Student: How does a binder hold on to a site where greasy side chains lie among threonines and charged groups? The target is a helix-turn-helix type 11 domain-containing protein from Pseudomonadota, and the binder is a 77-residue minibinder.

Target: MTQQQFIFPEPKRDTLGSIVLFHLSRDHKGRTKGIKAGLLAVTTGIHERTLRTVISKLREEGVPVVGAPETGYYIAQTADELEECCAFLRSRAMHSLSIEARLRKVPLPALLGQLNLNT

Starting binder: QRRDLTEAEFDALRALLERISSEAIRRFEEYRSPPGVRRLRNQIVDAYAFAFGVSDADRRRLKRVLRPALRRLLAAQ

Backbone model:
């Protein structure tokens, strides 16, 4: 990026998210329209490591970005695609909770009951 | 919140998008054809214009100015 006082307007914190969301929303909705991470990174001008953070933040904001090695990134359009996105997130959460249960020396079901997560 | 760019802002954005496009053409074969370059130009200009609130006039001008620049980059591949 240039160091001149004529630098293009200072980017807001979520400007990268806007760029990525626009890209995905325009051309990459649905499983058959996924874009591989490398191509998305280059075409948005966002380094691949940063792109992963941007995608994670979009998910936190409720954008259903699905990502898999075989399809790349896409925005879910169907209930099945949304469930794939949610199942991935649930699996990561349960893995973390199983690690916590092991550290506390309790069975995972007992930990979930203690946290009121088994409803 | 669309706005017109100053000429310094326009040139800075044009240069940034040209650099990004050059890398894409160099690394990915799907951008090494006239249709591929056209898709790349449209994608990157529209995404950045949206994100930065650029006026439609300047968005179209960016596409017009980038067209010959990207054709030269393609020819150099």
């Amino acid at each position: 990026m240039t160091q001149q006082q004529f630098i293009f307007p200072e980017p807001k914190r979520d400007t990268l998210g806007s760029i990525v969301l626009f890209h995905l929303s325009r051309d990459h909705k649905g499983r058959t329209k996924g874009i591989k991470a490398g191509l998305l990174a280059v075409t948005t001008g966002i380094h691949e490591r940063t792109l992963r953070t941007v995608i994670s933040k979009l998910r936190e904001e409720g954008v259903p970005v699905v990502g898999a090695p075989e399809t790349g990134y896409y925005i879910a359009q169907t209930a099945d695609e949304l469930e794939e996105c949610c199942a991935f997130l649930r699996s990561r959460a349960m893995h973390s909770l199983s690690i916590e249960a092991r550290l506390r020396k309790v069975p995972l079901p007992a930990l979930l009951g203690q946290l009121n997560l088994n409803t | 919140q669309r706005r017109d760019l100053t000429e310094a802002e326009f040139d800075a954005l044009r240069a940034l998008l040209e650099r990004i496009s050059s890398e894409a053409i160099r690394r990915f074969e799907e951008y090494r054809s006239p249709p591929g370059v056209r898709r790349l130009r449209n994608q990157i200009v529209d995404a950045y214009a949206f994100a930065f609130g650029v006026s439609d006039a300047d968005r179209r001008r960016l596409k017009r100015v980038l067209r010959p620049a990207l054709r030269r980059l393609l020819a150099a591949q």

Tutor: It has to cover nonpolar surface without stranding polar groups. Every structure and change in binding here is computed, not measured.

Student: Does D46Q/Y48N, in binder helix 2, weaken binding? The starting design has no reliable pose, so neither residue has known contacts.

Tutor: Yes, it is predicted to be weaker. The mutant has no reliable pose either, so contacts cannot say why.

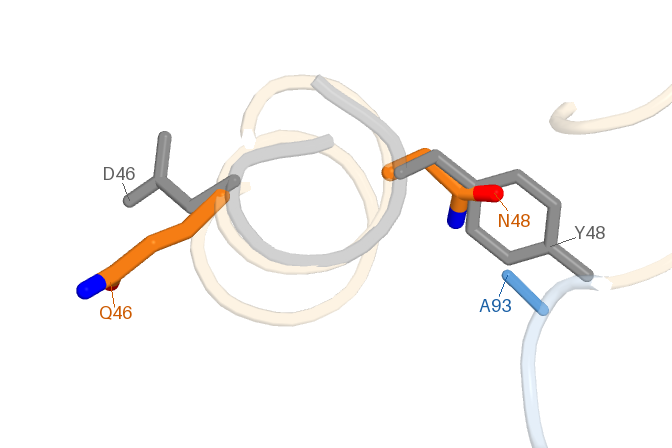
D46Q/Y48N with target Ala93; close-ups show old side chains in gray, new ones in orange and target residues in blue. These views use one predicted model apiece and draw its polar contacts as dashes; only those that persist from model to model count as bonds in the text.

Student: Is N42D/I44A/F52L, in the same unplaced helix, harmful or helpful?

Tutor: Very helpful in the prediction, and it becomes the current lead. A pose emerges with Leu52 against target Phe8, Asp42 grazing target Arg26, and Ala44 making no lasting contact. Leucine may fit better than phenylalanine, but no single mutation can take the credit.

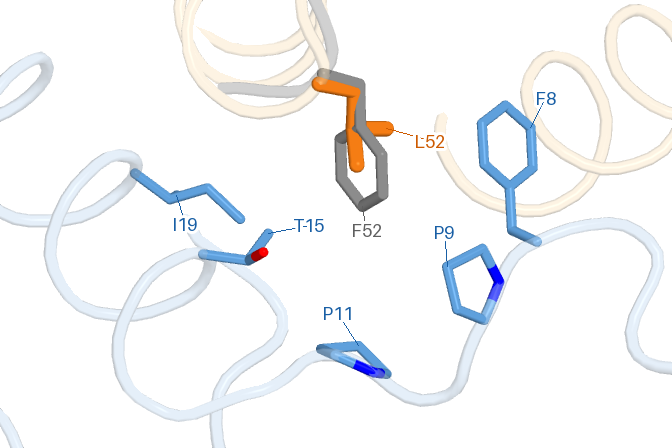
F52L with target Phe8, Thr15 and Ile19.

Student: Binder loop residue Glu30 brushes target Leu39, while Asp46 rests on target Phe22 and forms a salt bridge with Arg26. Does E30H/D46G help or hurt?

Tutor: It hurts predicted binding badly, leaving no dependable pose. Glycine cannot make the salt bridge and may loosen the helix, though His30 could contribute.

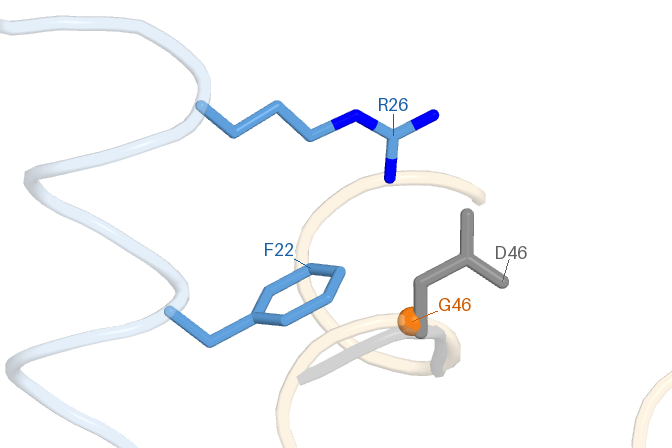
D46G with target Phe22 and Arg26.

Student: Is R3L/Q43H worth synthesizing for tighter binding? Binder Arg3 skims target Phe8, and Gln43 lies against target His23 and hydrogen-bonds to Asp27.

Tutor: No, it is expected to bind far worse, and its placement is uncertain. Histidine may be unable to reproduce glutamine's hydrogen bond, but its effect is not isolated.

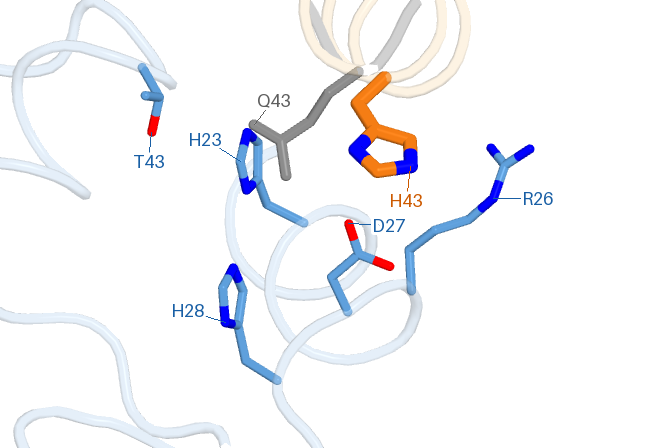
Q43H with target His23 and Asp27.

Student: Binder Glu9, in helix 1, meets target Ile7 and Phe8, and loop residue Tyr31 covers target Leu39 and Thr43. Could E9Q/Y31F cost some grip?

Tutor: Yes, the modelled grip loosens sharply, with no clear pose. The old contacts do not explain why such conservative changes cost so much.

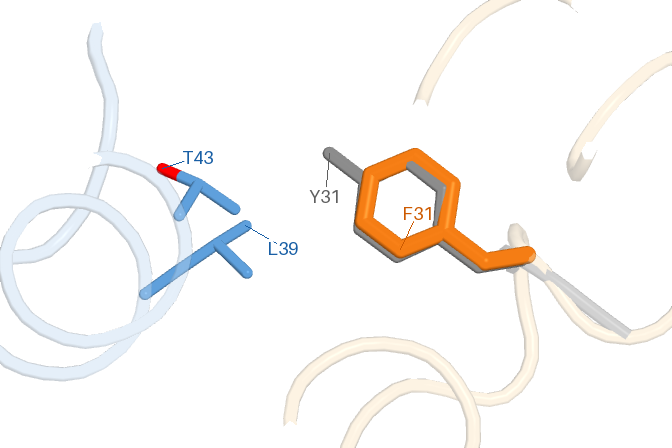
Y31F with target Leu39 and Thr43.

Student: In binder helix 1, Ile20 sits on target Thr43, Thr44 and Gly45, Ala24 grazes target Val42 and Thr43, and Arg27 leans on that valine. Is I20N/A24K/R27K a weaker binder?

Tutor: Yes, far weaker by prediction, and it cannot be placed reliably. Asparagine gives up a nonpolar contact, and lysine may crowd position 24.

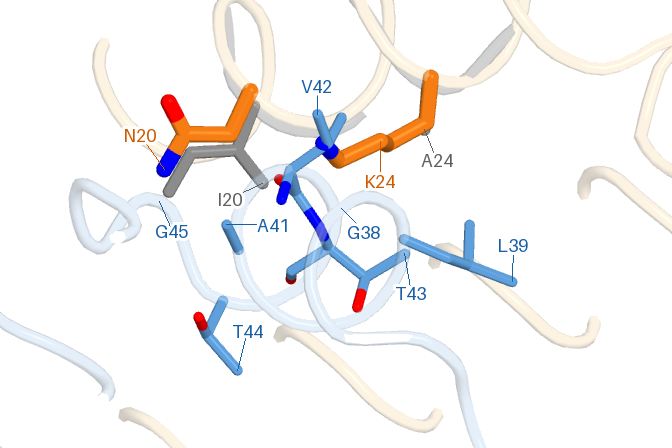
I20N/A24K with target Val42, Thr43, Thr44 and Gly45.

Student: Is I20L alone, at that same threonine and glycine patch, harmful or helpful?

Tutor: Very harmful to computed binding, with no trustworthy pose. Leucine has the same size and similar greasiness, so isoleucine's branching near the backbone probably matters.

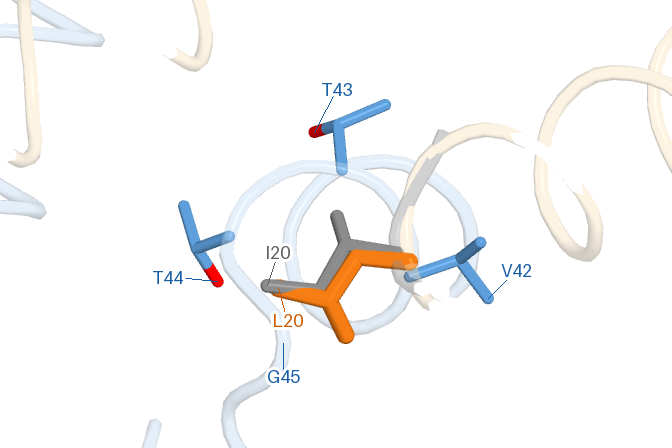
I20L with target Thr43, Thr44 and Gly45.

Student: Ala47, in binder helix 2, touches target Phe22. Does A47S help or hurt?

Tutor: It helps predicted binding and joins the current lead. Ser47 keeps target Phe22 and adds Ile19. The hydroxyl may fill a small gap, although no hydrogen bond to the target is evident.

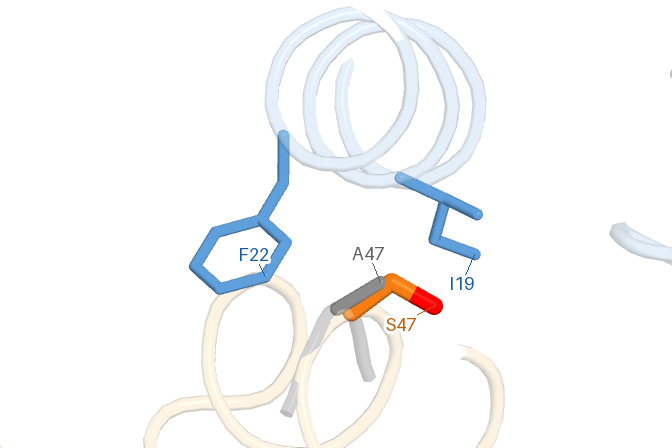
A47S with target Ile19 and Phe22.

Student: Is E23L/S47I worth making? It replaces that serine on target Ile19 and Phe22, along with binder Glu23, which rests on target Val42.

Tutor: No, expected binding is much worse and the pose is unresolved. Branched isoleucine may be too bulky here, though Leu23 could share the blame.

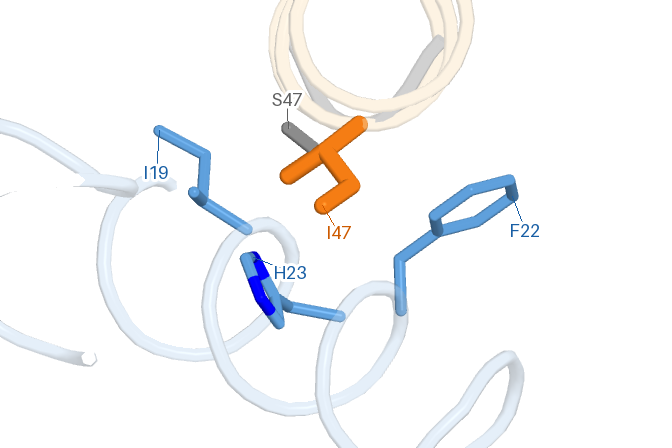
S47I with target Ile19, Phe22 and His23.

Student: Could S47D alone, facing the same two target residues, cost some grip?

Tutor: Yes, the predicted grip loosens greatly. The binder shifts, and Asp47 only brushes target Ile19 and Thr44. Binder Leu40, Gln43 and Asp46 lose their packing against target Thr43, His23 and Phe22, respectively. Burying a charge beside nonpolar side chains is probably too costly.

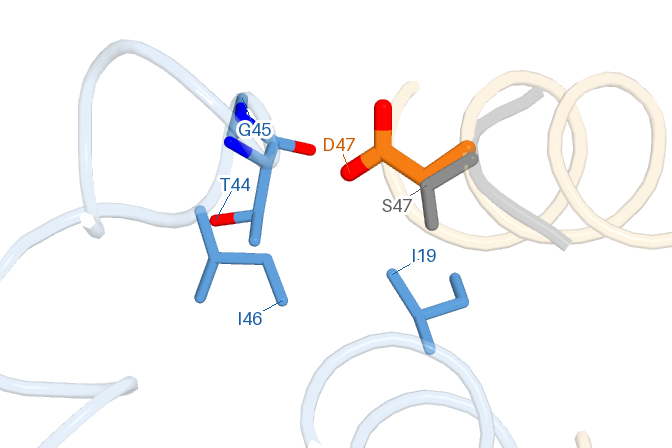
S47D with target Ile19 and Thr44.

Student: Does E9Q/E23R/S47M weaken binding? Glu9 contacts target Ile7 and Phe8, Glu23 target Val42, and Ser47 target Ile19 and Phe22.

Tutor: Yes, it is modelled as weaker. Met47 adds target His23 and Thr44, but Gln9 loses target Ile7 and Arg23 hardly reaches the valine. Binder Leu40, Asp46 and Phe50 also lose packing against target Thr43, Arg26 and Ser18, respectively. Methionine may gain contacts at its neighbours' expense.

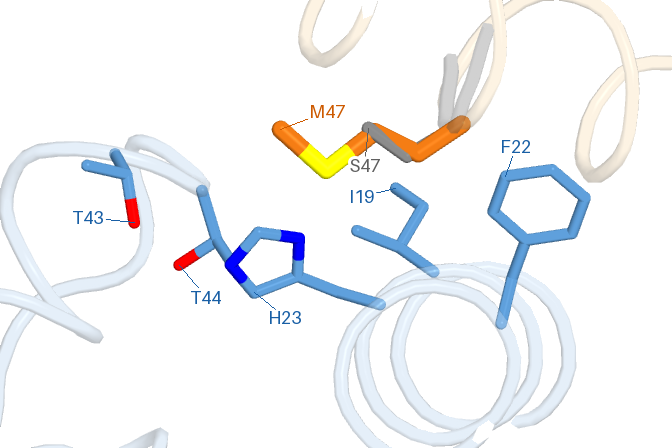
S47M with target Ile19, Phe22, His23 and Thr44.

Student: Binder Arg3 now has no steady partner, Ala8 skims target Ile7, and Ser47 still meets target Ile19 and Phe22. Is R3V/A8G/S47A harmful or helpful?

Tutor: Strongly harmful, the prediction says. Val3 stays unengaged, Gly8 grazes target Phe6, and Ala47 keeps only target Phe22. Elsewhere, binder Ala12 and Leu52 gain target Phe6 and Thr15, while Tyr31 loses target Leu39 and Leu40 loses target Thr43. Giving up the serine probably contributes, and glycine may destabilize helix 1.

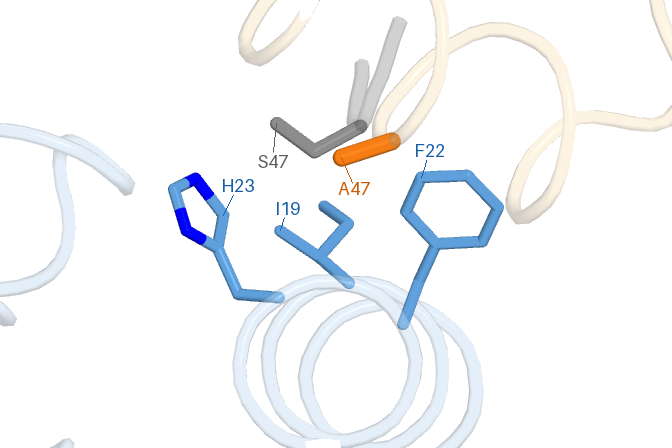
S47A with target Ile19, Phe22 and His23.

Student: Does R3Y/S47A/F50N help or hurt? Besides the idle Arg3 and that serine, it changes binder Phe50, which covers target Ser18 and Phe22.

Tutor: It hurts computed binding severely, and no convincing pose remains. Removing both the ring and the hydroxyl plausibly strips packing from around target Phe22.

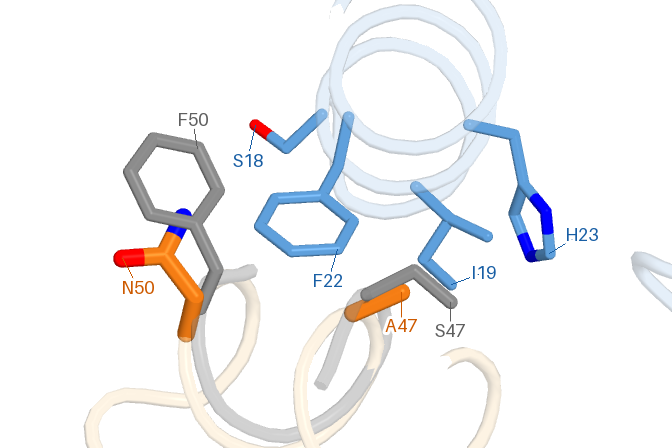
S47A/F50N with target Ser18, Ile19 and Phe22.

Student: Leu16, in binder helix 1, lies against target Phe6, and Tyr31 against target Leu39 and Thr43. Is L16R/Y31F worth synthesizing?

Tutor: Yes, likely so: predicted binding improves, and this becomes the current lead. Arg16 forms a salt bridge with target Glu10 and rests on Pro11. Phe31 keeps the tyrosine's contacts, and binder Leu52 gains target Thr15. The charge pair is a plausible cause, but neither mutation appears alone.

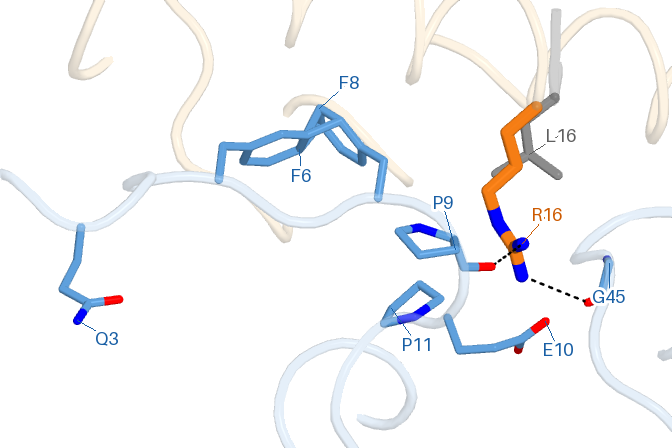
L16R with target Phe6, Glu10 and Pro11.

Student: Could R16W/A24L/F50P cost some grip? Arg16 holds target Glu10 and Pro11, Ala24 just reaches target Val42, and Phe50 covers target Ser18 and Phe22.

Tutor: Yes, much of the modelled grip goes, along with any definite pose. Tryptophan cannot keep the salt bridge, and proline likely distorts helix 2.

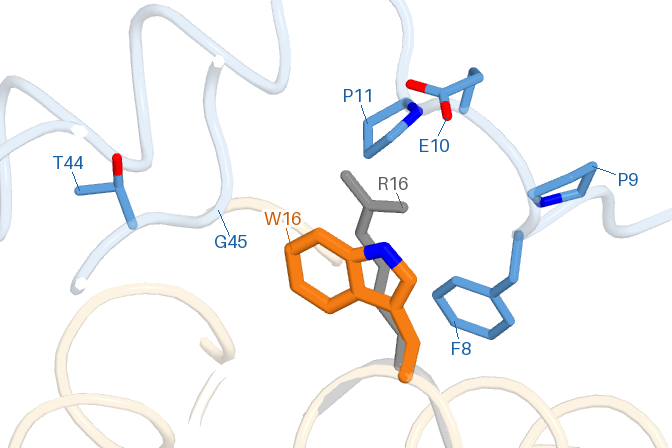
R16W with target Glu10 and Pro11.

Student: Binder Asp46 still touches target Phe22 and pairs with Arg26. Does D46F make a weaker binder?

Tutor: Yes, far weaker in the prediction, with no reliable placement. A ring beside target Phe22 apparently cannot substitute for the charge pair, and may not fit.

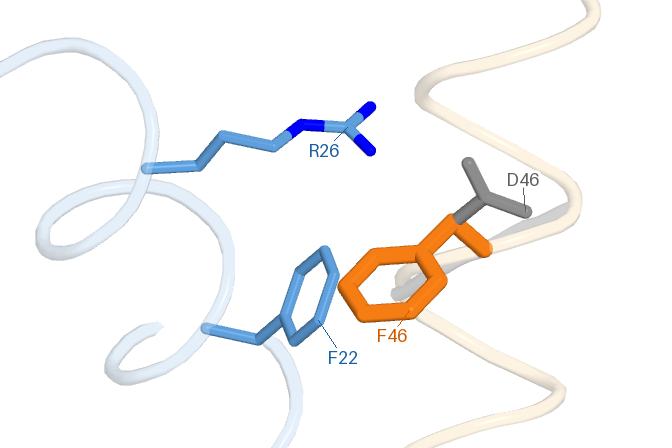
D46F with target Phe22 and Arg26.

Student: Is E30V/D46F/L52S harmful or helpful? Along with that aspartate, it changes binder Glu30, which brushes target Leu39, and Leu52, on target Phe8 and Thr15.

Tutor: Very harmful to expected binding, again without a settled pose. D46F could suffice, so this says little about the other mutations.

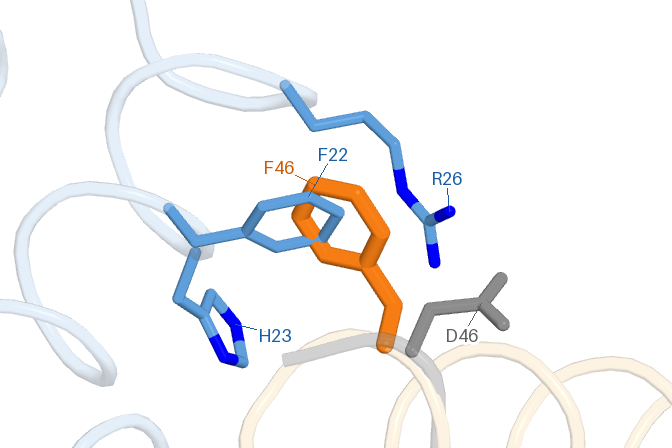
D46F with target Phe22, His23 and Arg26.

Student: Binder Phe31 lies on target Leu39 and Thr43, and Ala51 on target Ser18 and Ile19. Does F31W/A51P help or hurt?

Tutor: It hurts greatly by prediction, and the pose becomes uncertain. Proline may disrupt helix 2, or tryptophan may be too large.

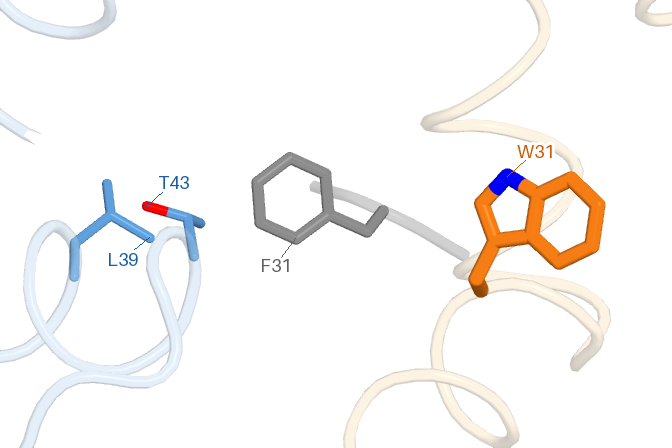
F31W with target Leu39 and Thr43.

Student: Which design is best overall?

Tutor: The current lead, carrying L16R/Y31F/N42D/I44A/A47S/F52L. It is predicted to bind far better than the start, with a confidently modelled interface.

Final binder: QRRDLTEAEFDALRARLERISSEAIRRFEEFRSPPGVRRLRDQAVDSYAFALGVSDADRRRLKRVLRPALRRLLAAQ

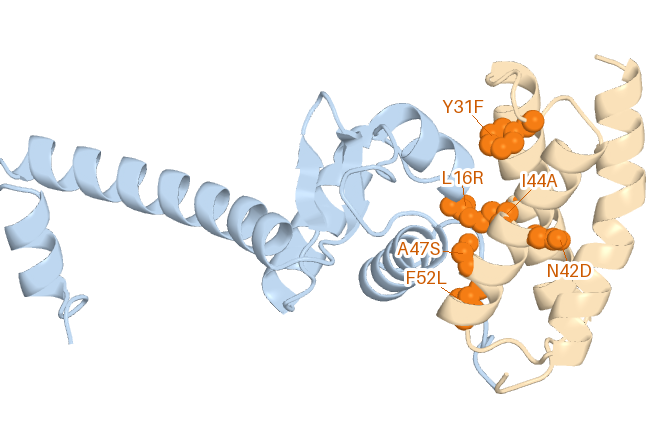
The final complex, with the target pale blue, the binder pale orange and side chains that differ from the start as orange spheres.

Student: So what does this target want from a binder?

Tutor: The predictions favor closely fitted packing supported by charge pairs. On binder helix 1, that means isoleucine at 20 against target Thr43 to Gly45, and arginine at 16 for target Glu10. In the loop, Phe28 and Phe31 cover the patch around target Leu39.

On helix 2, they favor aspartate at 46 for target Arg26, glutamine at 43 to hydrogen-bond with target His23, and small, neutral serine at 47 against target Ile19 and Phe22. Binder Tyr48 hydrogen-bonds to the backbone of target Thr44, while nonpolar Phe50, Ala51 and Leu52 extend the packing.

The evidence is cleanest at binder positions 20, 46 and 47, where single mutations argue against leucine, phenylalanine and aspartate, respectively. Combined mutants suggest, less firmly, avoiding bulk at 47 and new glycines or prolines within the helices.